Substitutions in a minibinder against 4-hydroxybenzoyl-CoA thioesterase

A methionine, set between phenylalanines along a beta strand, marks this site on 4-hydroxybenzoyl-CoA thioesterase from Bradyrhizobium. Its designed partner is a 68-residue minibinder. All structures, and all verdicts on whether binding rises, falls or holds, are computed rather than measured.

Target sequence: MTAFSYSRRLNWSECDPGGIVFFPNYAKWAVDGLNEMLQAGGYTPNGKLPDGGTEGIPCVEFNMRFFDAPHLNAMVDHQIVVRRIGKSSFTLCHLFSGDGRSYAEVLDTRVWAVHGERGLRKSALPPEVLAILNTRKDPVSGE

Starting binder: MEEPEDEITIESAGPGSVRFSIELNGKKYRLIIPRNVSDEELRERLKGRSPEIIEAFFFLKRELAKNQ

Co-folded model of the target and the binder:
């Protein structure tokens, strides 16, 4: 399966005073990457459901490992593969690299949820979301 | 050599909580944080940690809440 990929420049506002990435920005980048991947597959989250509820994709687990640090203005390549797909959940593996270096790995586990009058409850992945996730699933991780 | 995990648990994992695992400066941190945790409670749970760790977890709380 082909990873979903795009690149970004590490911006001034994303650095610590020493001019290297302020590491919690990987969380912002993971959220952005999830939305970019879904949007590229034709799905925009935050839609209203026919019964009047609102869908959400809350994060339930977020693991970051750091190998090296990009400096201000470095180009950061962002690759996303789907590590695991469950009935109501999925795990993304975000790999960040550049300049021949591996910068970070983020494991990002999300649950499909519906927010209604009685609060938040998990729900099965919509078929169109499942289709997008399957196009990005690493065949080695499941087999 | 990998350091042992430093675990701070507030609640069970699930849609109402976020489980973090971070390797920082050769040390592993694991936190389970309710989505609705107050800033005051989070600061109390992080009491004694370096300013870098405290700032990082407040940043993480805010960023991950945006996709609720």
């Amino acid at each position: 399966m082909t990873a979903f990929s795009y690149s970004r420049r590490l911006n001034w506002s994303e650095c610590d005073p020493g001019g290297i990435v302020f590491f919690p920005n990987y969380a912002k980048w993971a959220v952005d990457g999830l939305n970019e991947m879904l949007q590229a597959g034709g799905y925009t989250p935050n839609g209203k459901l026919p019964d009047g509820g609102t869908e959400g994709i809350p994060c339930v687990e977020f693991n970051m490992r750091f190998f090296d640090a990009p400096h201000l203005n470095a180009m950061v390549d962002h690759q996303i593969v789907v590590r695991r797909i469950g009935k109501s959940s999925f795990t993304l593996c975000h790999l960040f690299s550049g300049d021949g270096r591996s910068y970070a790995e983020v494991l990002d586990t999300r649950v499909w949820a519906v927010h209604g009058e009685r609060g938040l409850r998990k729900s099965a992945l919509p078929p169109e979301v499942l289709a997008i996730l399957n196009t990005r699933k690493d065949p080695v991780s499941g087999e | 050599m990998e350091e042992p995990e430093d675990e701070i648990t507030i609640e069970s994992a699930g849609p109402g909580s976020v489980r973090f695992s971070i390797e920082l400066n050769g040390k592993k941190y694991r936190l389970i944080i309710p989505r609705n945790v107050s800033d005051e409670e989070l600061r109390e749970r992080l009491k004694g940690r370096s300013p870098e760790i405290i700032e990082a977890f407040f940043f993480l709380k805010r960023e991950l809440a945006k996709n609720q």

Initially, binder residues 19 to 23 pair with the target strand around Met64, while the binder's second helix lies against target Phe23 and Pro24. Each step modifies the current lead, the best design so far, and is compared with it.

If the binder carried E11R, would its predicted binding get stronger?

Result: Yes, it would. On the binder's first strand, Glu11 has no lasting contact, whereas Arg11 forms a salt bridge with target Glu61. The pose also shifts: binder Arg19 loses its backbone pairing, and binder Asp6 pairs with target Phe66. Replacing a like charge near Glu61 plausibly favors this arrangement. E11R is kept.

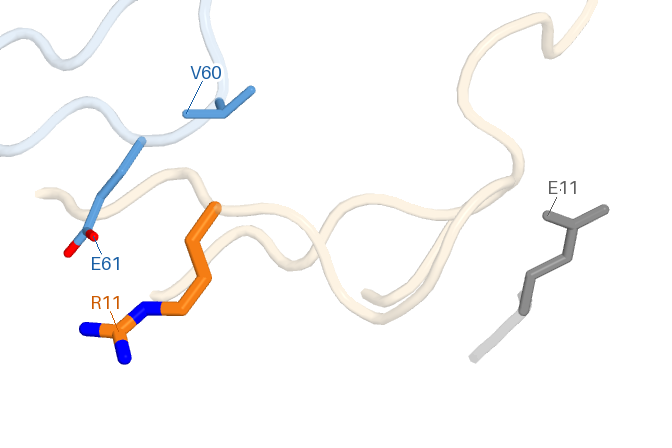
E11R beside target Val60 and Glu61, with the old binder overlaid on the new pose, the old side chain gray, the new orange and target residues blue. Only one of the repeated predictions is pictured each time, with dashes for its possible hydrogen bonds; only those that persist from model to model count as bonds in the text.

Is the predicted effect of E2V on affinity enhancing, neutral or detrimental?

Result: Neutral. In the binder's opening loop, Glu2 only grazes target Phe67, while Val2 rests against target Phe23 and Phe66. Binder Pro4, Asp6 and Leu24 lose packing, which may cancel the benefit. The current lead stays.

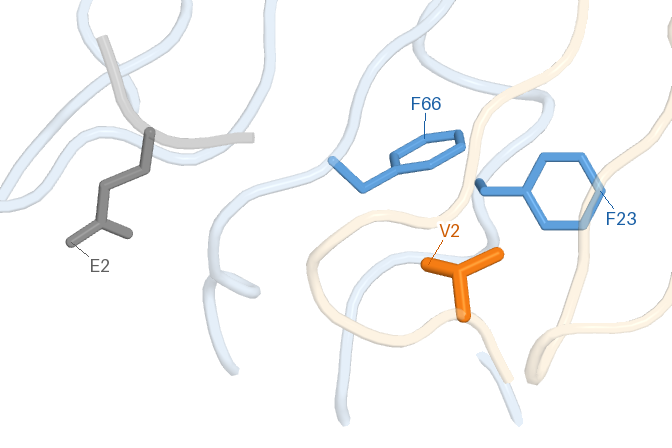
E2V with target Phe23 and Phe66, the old binder overlaid on the new pose.

Is the variant with E2R and D6M predicted to bind more tightly than the current lead?

Result: Yes, it is. Binder Arg2 lies against target Phe67 and hydrogen-bonds to its backbone. On the first strand, Met6 keeps the aspartate's contacts with target Phe66 and also reaches Phe23, an aromatic setting suited to a nonpolar side chain. Both substitutions are kept, though this step cannot divide the credit.

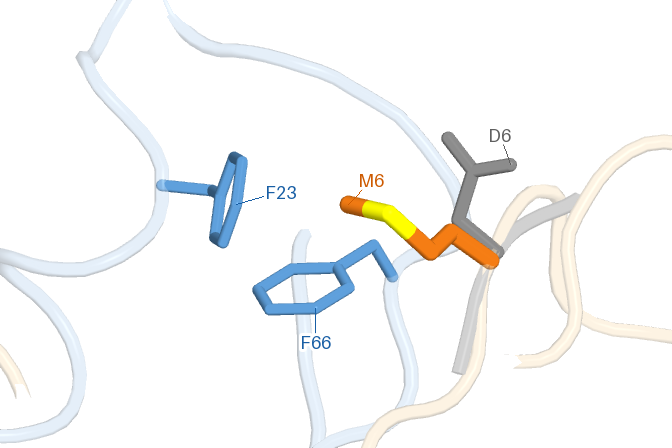
D6M with target Phe23 and Phe66.

Does E55A retain less predicted affinity than the current lead?

Result: No, it retains about the same. Glu55, on the binder's second helix, leans on target Phe22, which alanine scarcely reaches. That contact appears dispensable, but the substitution is not adopted.

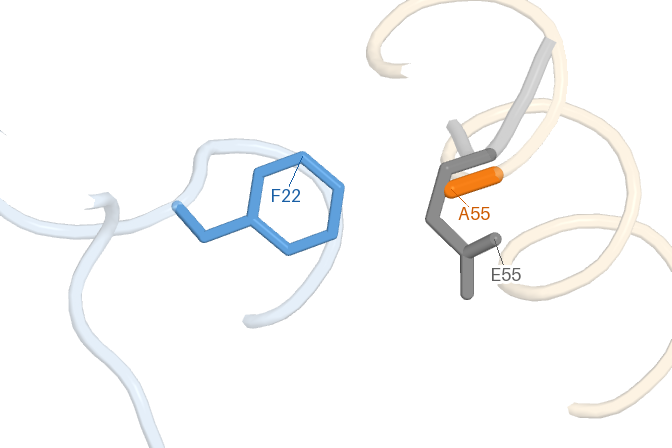
E55A with target Phe22.

Would R11K be a gain or a loss for modelled binding?

Result: Neither one. Binder Lys11 still lies against target Glu61, though without arginine's salt bridge. This suggests that having a positive charge here, or just removing the negative one, matters more than the bridge itself. Arg11 stays.

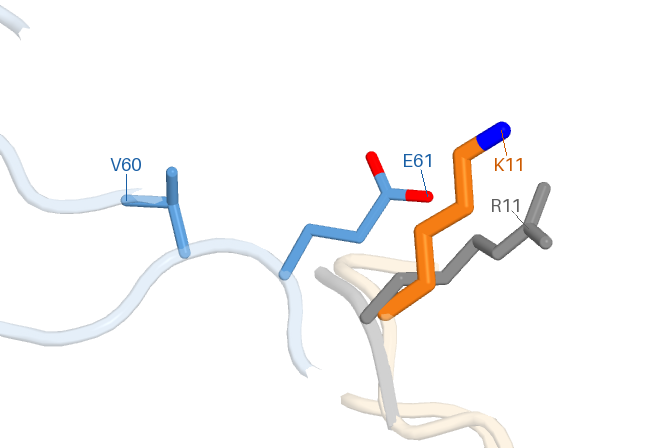
R11K with target Val60 and Glu61.

Which is predicted to bind more strongly, I8T or the current lead?

Result: The current lead, by far. Ile8, on the binder's first strand, nestles among target Phe23, Met64 and Phe66 and pairs with the Met64 backbone. With threonine, the binder cannot be placed reliably. A smaller, polar side chain probably fills this greasy patch poorly.

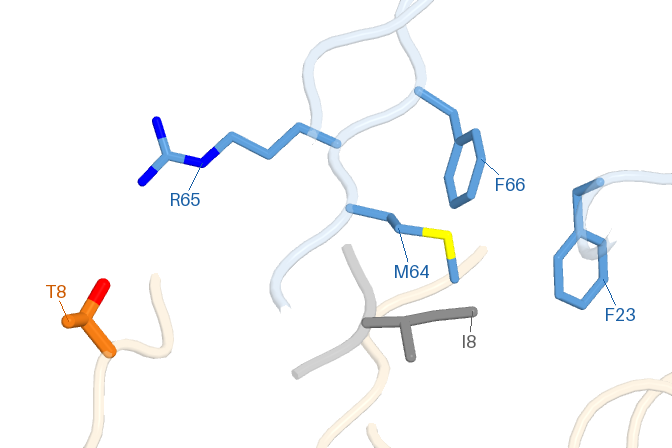
I8T overlaid on the earlier pose, with target Phe23, Met64, Arg65 and Phe66.

If the binder carried L60A, would its predicted binding get stronger?

Result: No, it would weaken sharply. Leu60, on the second helix, covers target Pro24 and Met64, while alanine makes no sustained contact. Neighboring binder Phe59 picks up Met64, but apparently cannot replace the missing bulk. Leu60 stays.

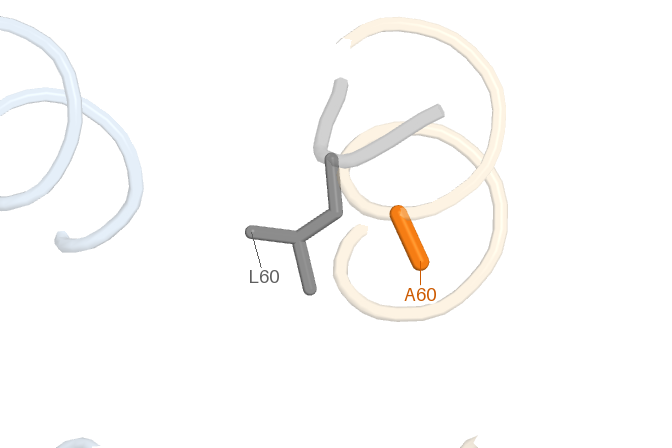
L60A, the old binder overlaid on the new pose, with no target residue near enough to draw.

Is the predicted effect of S12Y with I53L enhancing, neutral or detrimental?

Result: Strongly enhancing. On the first strand, Ser12 merely brushes target Val60, whereas Tyr12 lies against Cys59 and Val60 and pairs with the Val60 backbone. Binder Arg35 also regains a hydrogen bond to the target Cys59 backbone. Position 53, on the second helix, has no lasting contact before or after, so tyrosine is the likelier cause, although it is not tested alone. Both substitutions are kept.

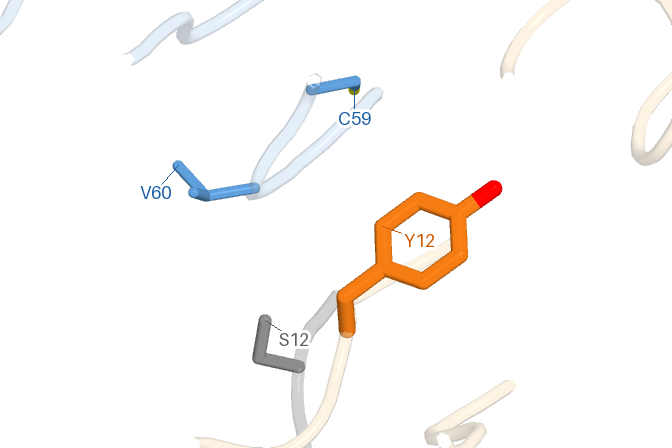
S12Y with target Cys59 and Val60.

Is the L64A variant expected to bind more tightly than the current lead?

Result: No, predicted binding is far weaker. Binder Leu64, on the second helix, sits against target Phe62, and the alanine variant finds no dependable pose. Leucine's nonpolar reach probably helps seat the helix, and it stays.

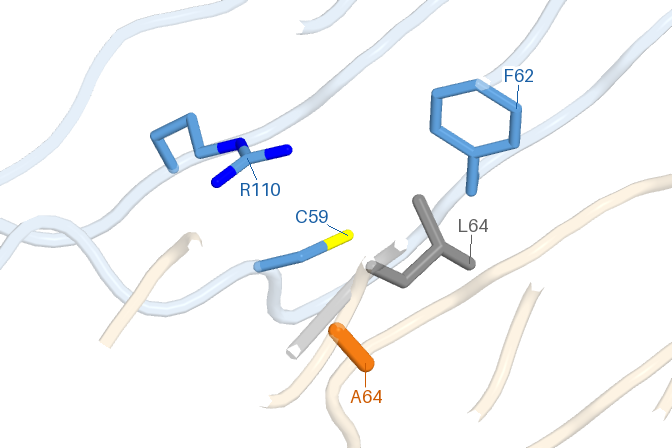
L64A overlaid on the earlier pose, with target Cys59, Phe62 and Arg110.

Does the variant with I8A and F59W retain less computed affinity than the current lead?

Result: Yes, far less. Alanine cuts back the binder side chain that meets target Phe23, Met64 and Phe66, while tryptophan enlarges the helix residue resting on target Pro24 and Asn25. No trustworthy pose emerges. Given I8T, losing Ile8 could be enough, so tryptophan's own effect is unknown. Neither is adopted.

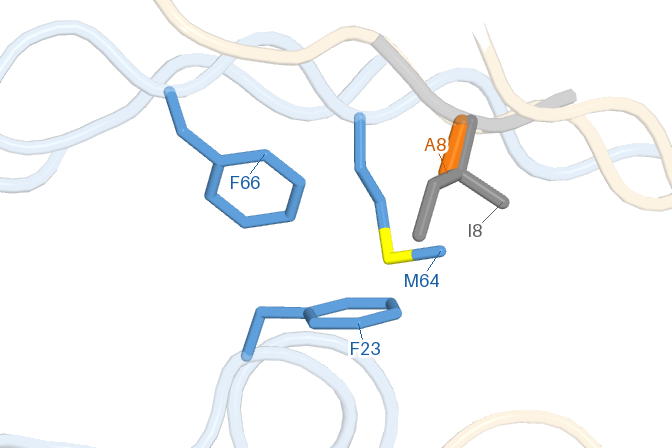
I8A with target Phe23, Met64 and Phe66.

Would R35E be a gain or a loss for predicted binding?

Result: A large loss. From a binder loop, Arg35 hydrogen-bonds to the backbone of target Cys59, while Glu35 holds no stable contact. Arginine can donate a hydrogen bond to a backbone carbonyl and glutamate cannot, which may explain the difference. Arg35 stays.

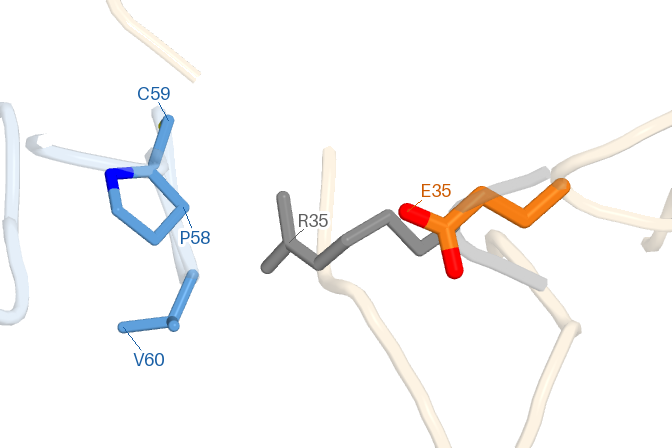
R35E with target Pro58, Cys59 and Val60.

Between Y12V and the current lead, which binds more strongly in the model?

Result: The current lead. Binder Val12 preserves the backbone pairing and packing with target Val60 but misses Cys59, and binder Arg35 loses its bond there too. Tyrosine's longer reach seems to add something beyond strand pairing, and it stays.

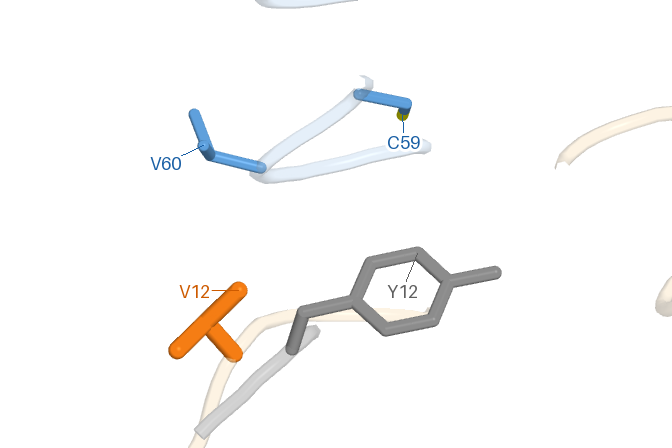
Y12V with target Cys59 and Val60.

If the binder carried R2F and Q68E, would its computed binding get stronger?

Result: No, it would weaken greatly. Binder Phe2 gives up arginine's contacts with target Arg65 and Phe67. At the binder's other end, Glu68 keeps glutamine's backbone hydrogen bond to target His115 and adds packing against Pro58. The lost contacts point toward position 2, without clearing Q68E. Both are dropped.

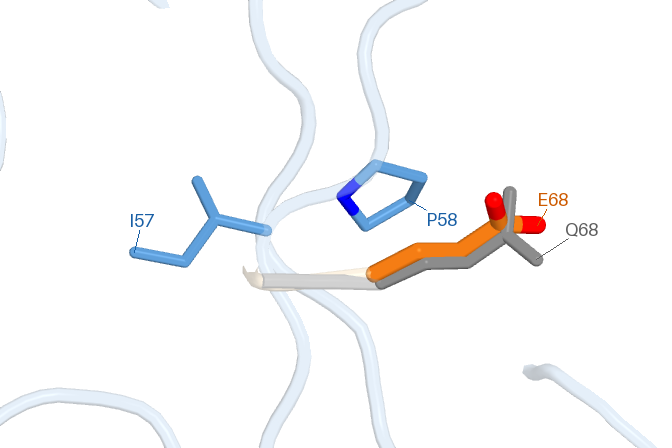
Q68E with target Ile57 and Pro58.

Is the predicted effect of M1G with M6K enhancing, neutral or detrimental?

Result: Strongly detrimental. The binder's first residue makes no persistent contact in either form. Lys6 still pairs and packs with target Phe66 but loses methionine's contact with Phe23. A charge probably suits this aromatic patch badly, though the two substitutions are not separated. Neither is kept.

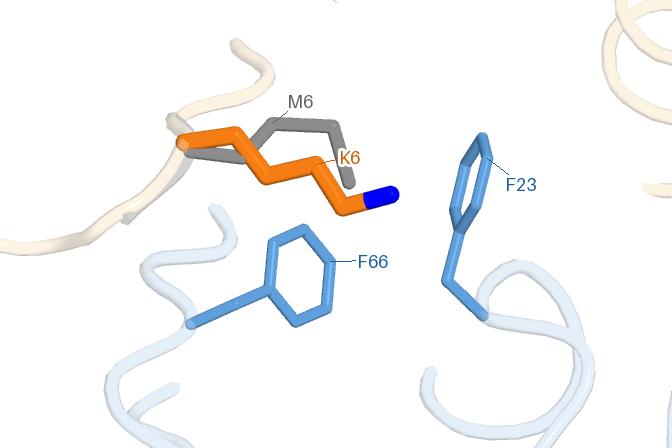
M6K with target Phe23 and Phe66.

Is the R2Y variant predicted to bind more tightly than the current lead?

Result: No, its modelled binding is much weaker. Binder Tyr2 only skims target Arg65 and Phe67, and the hydrogen bonds made by Arg2 disappear. With position 2 changed alone, it appears that an aromatic ring cannot stand in for those polar contacts. Arg2 stays.

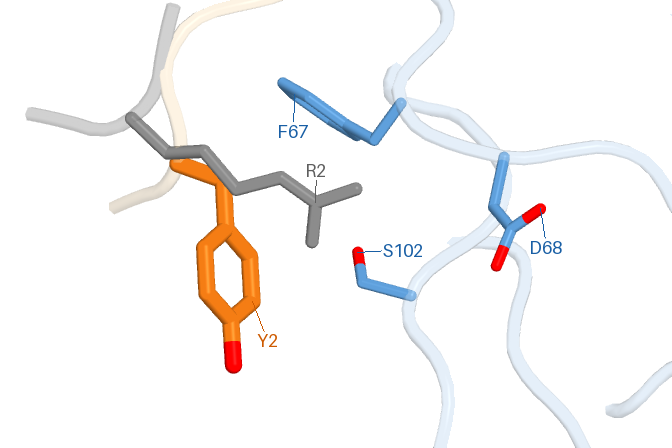
R2Y with target Phe67, Asp68 and Ser102.

Does T9E retain less predicted affinity than the current lead?

Result: Yes, much less. Thr9, on the first strand, touches target Glu61 and hydrogen-bonds to Asn63. Glutamate loses those contacts and puts a negative charge near Glu61, so repulsion is a likely contributor. Thr9 stays.

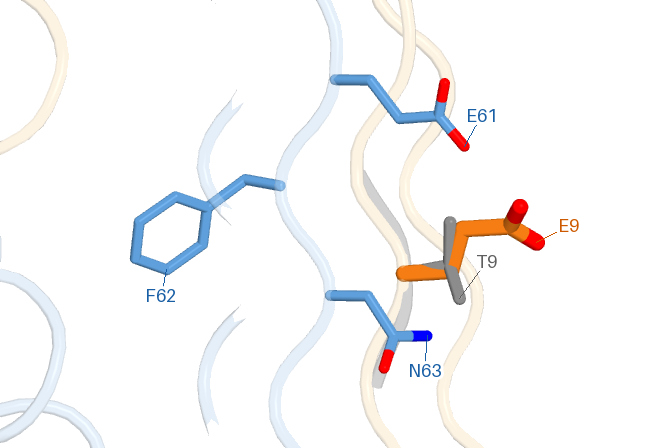
T9E with target Glu61, Phe62 and Asn63.

The best design overall carries E2R, D6M, E11R, S12Y and I53L. It is predicted to bind far better than the start, with a confidently modelled interface.

Final binder: MREPEMEITIRYAGPGSVRFSIELNGKKYRLIIPRNVSDEELRERLKGRSPELIEAFFFLKRELAKNQ

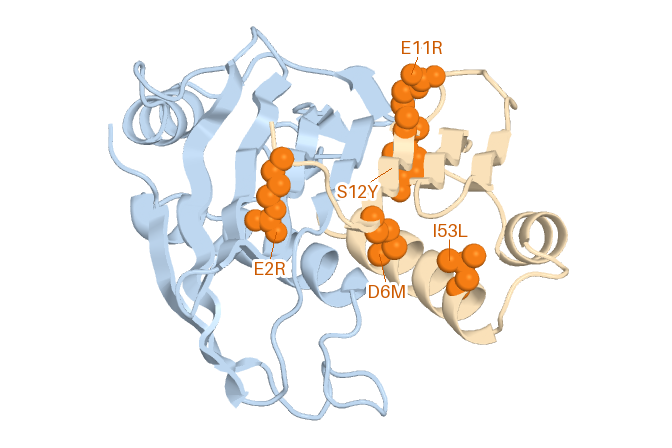
The whole final complex, with the target pale blue, the binder pale orange and side chains that differ from the start as orange spheres.

What does this target want from a binder? The predictions favor a strand paired along target Val60 to Phe66. On it, they favor sizable nonpolar side chains, Met6 and Ile8, facing target Phe23 and Phe66, and Tyr12 reaching target Cys59. Near target Glu61, they prefer small, polar Thr9 and arginine or lysine at position 11. Binder Leu60 and Leu64 supply hydrophobic bulk from the helix, while Arg2 and Arg35 hydrogen-bond to the target backbone at either end of the paired strand.

Binder position 55 tolerates alanine. The predictions disfavor smaller side chains at 8, 12, 60 and 64, glutamate at 9, 11 and 35, aromatic rings at 2, and probably a charge at 6.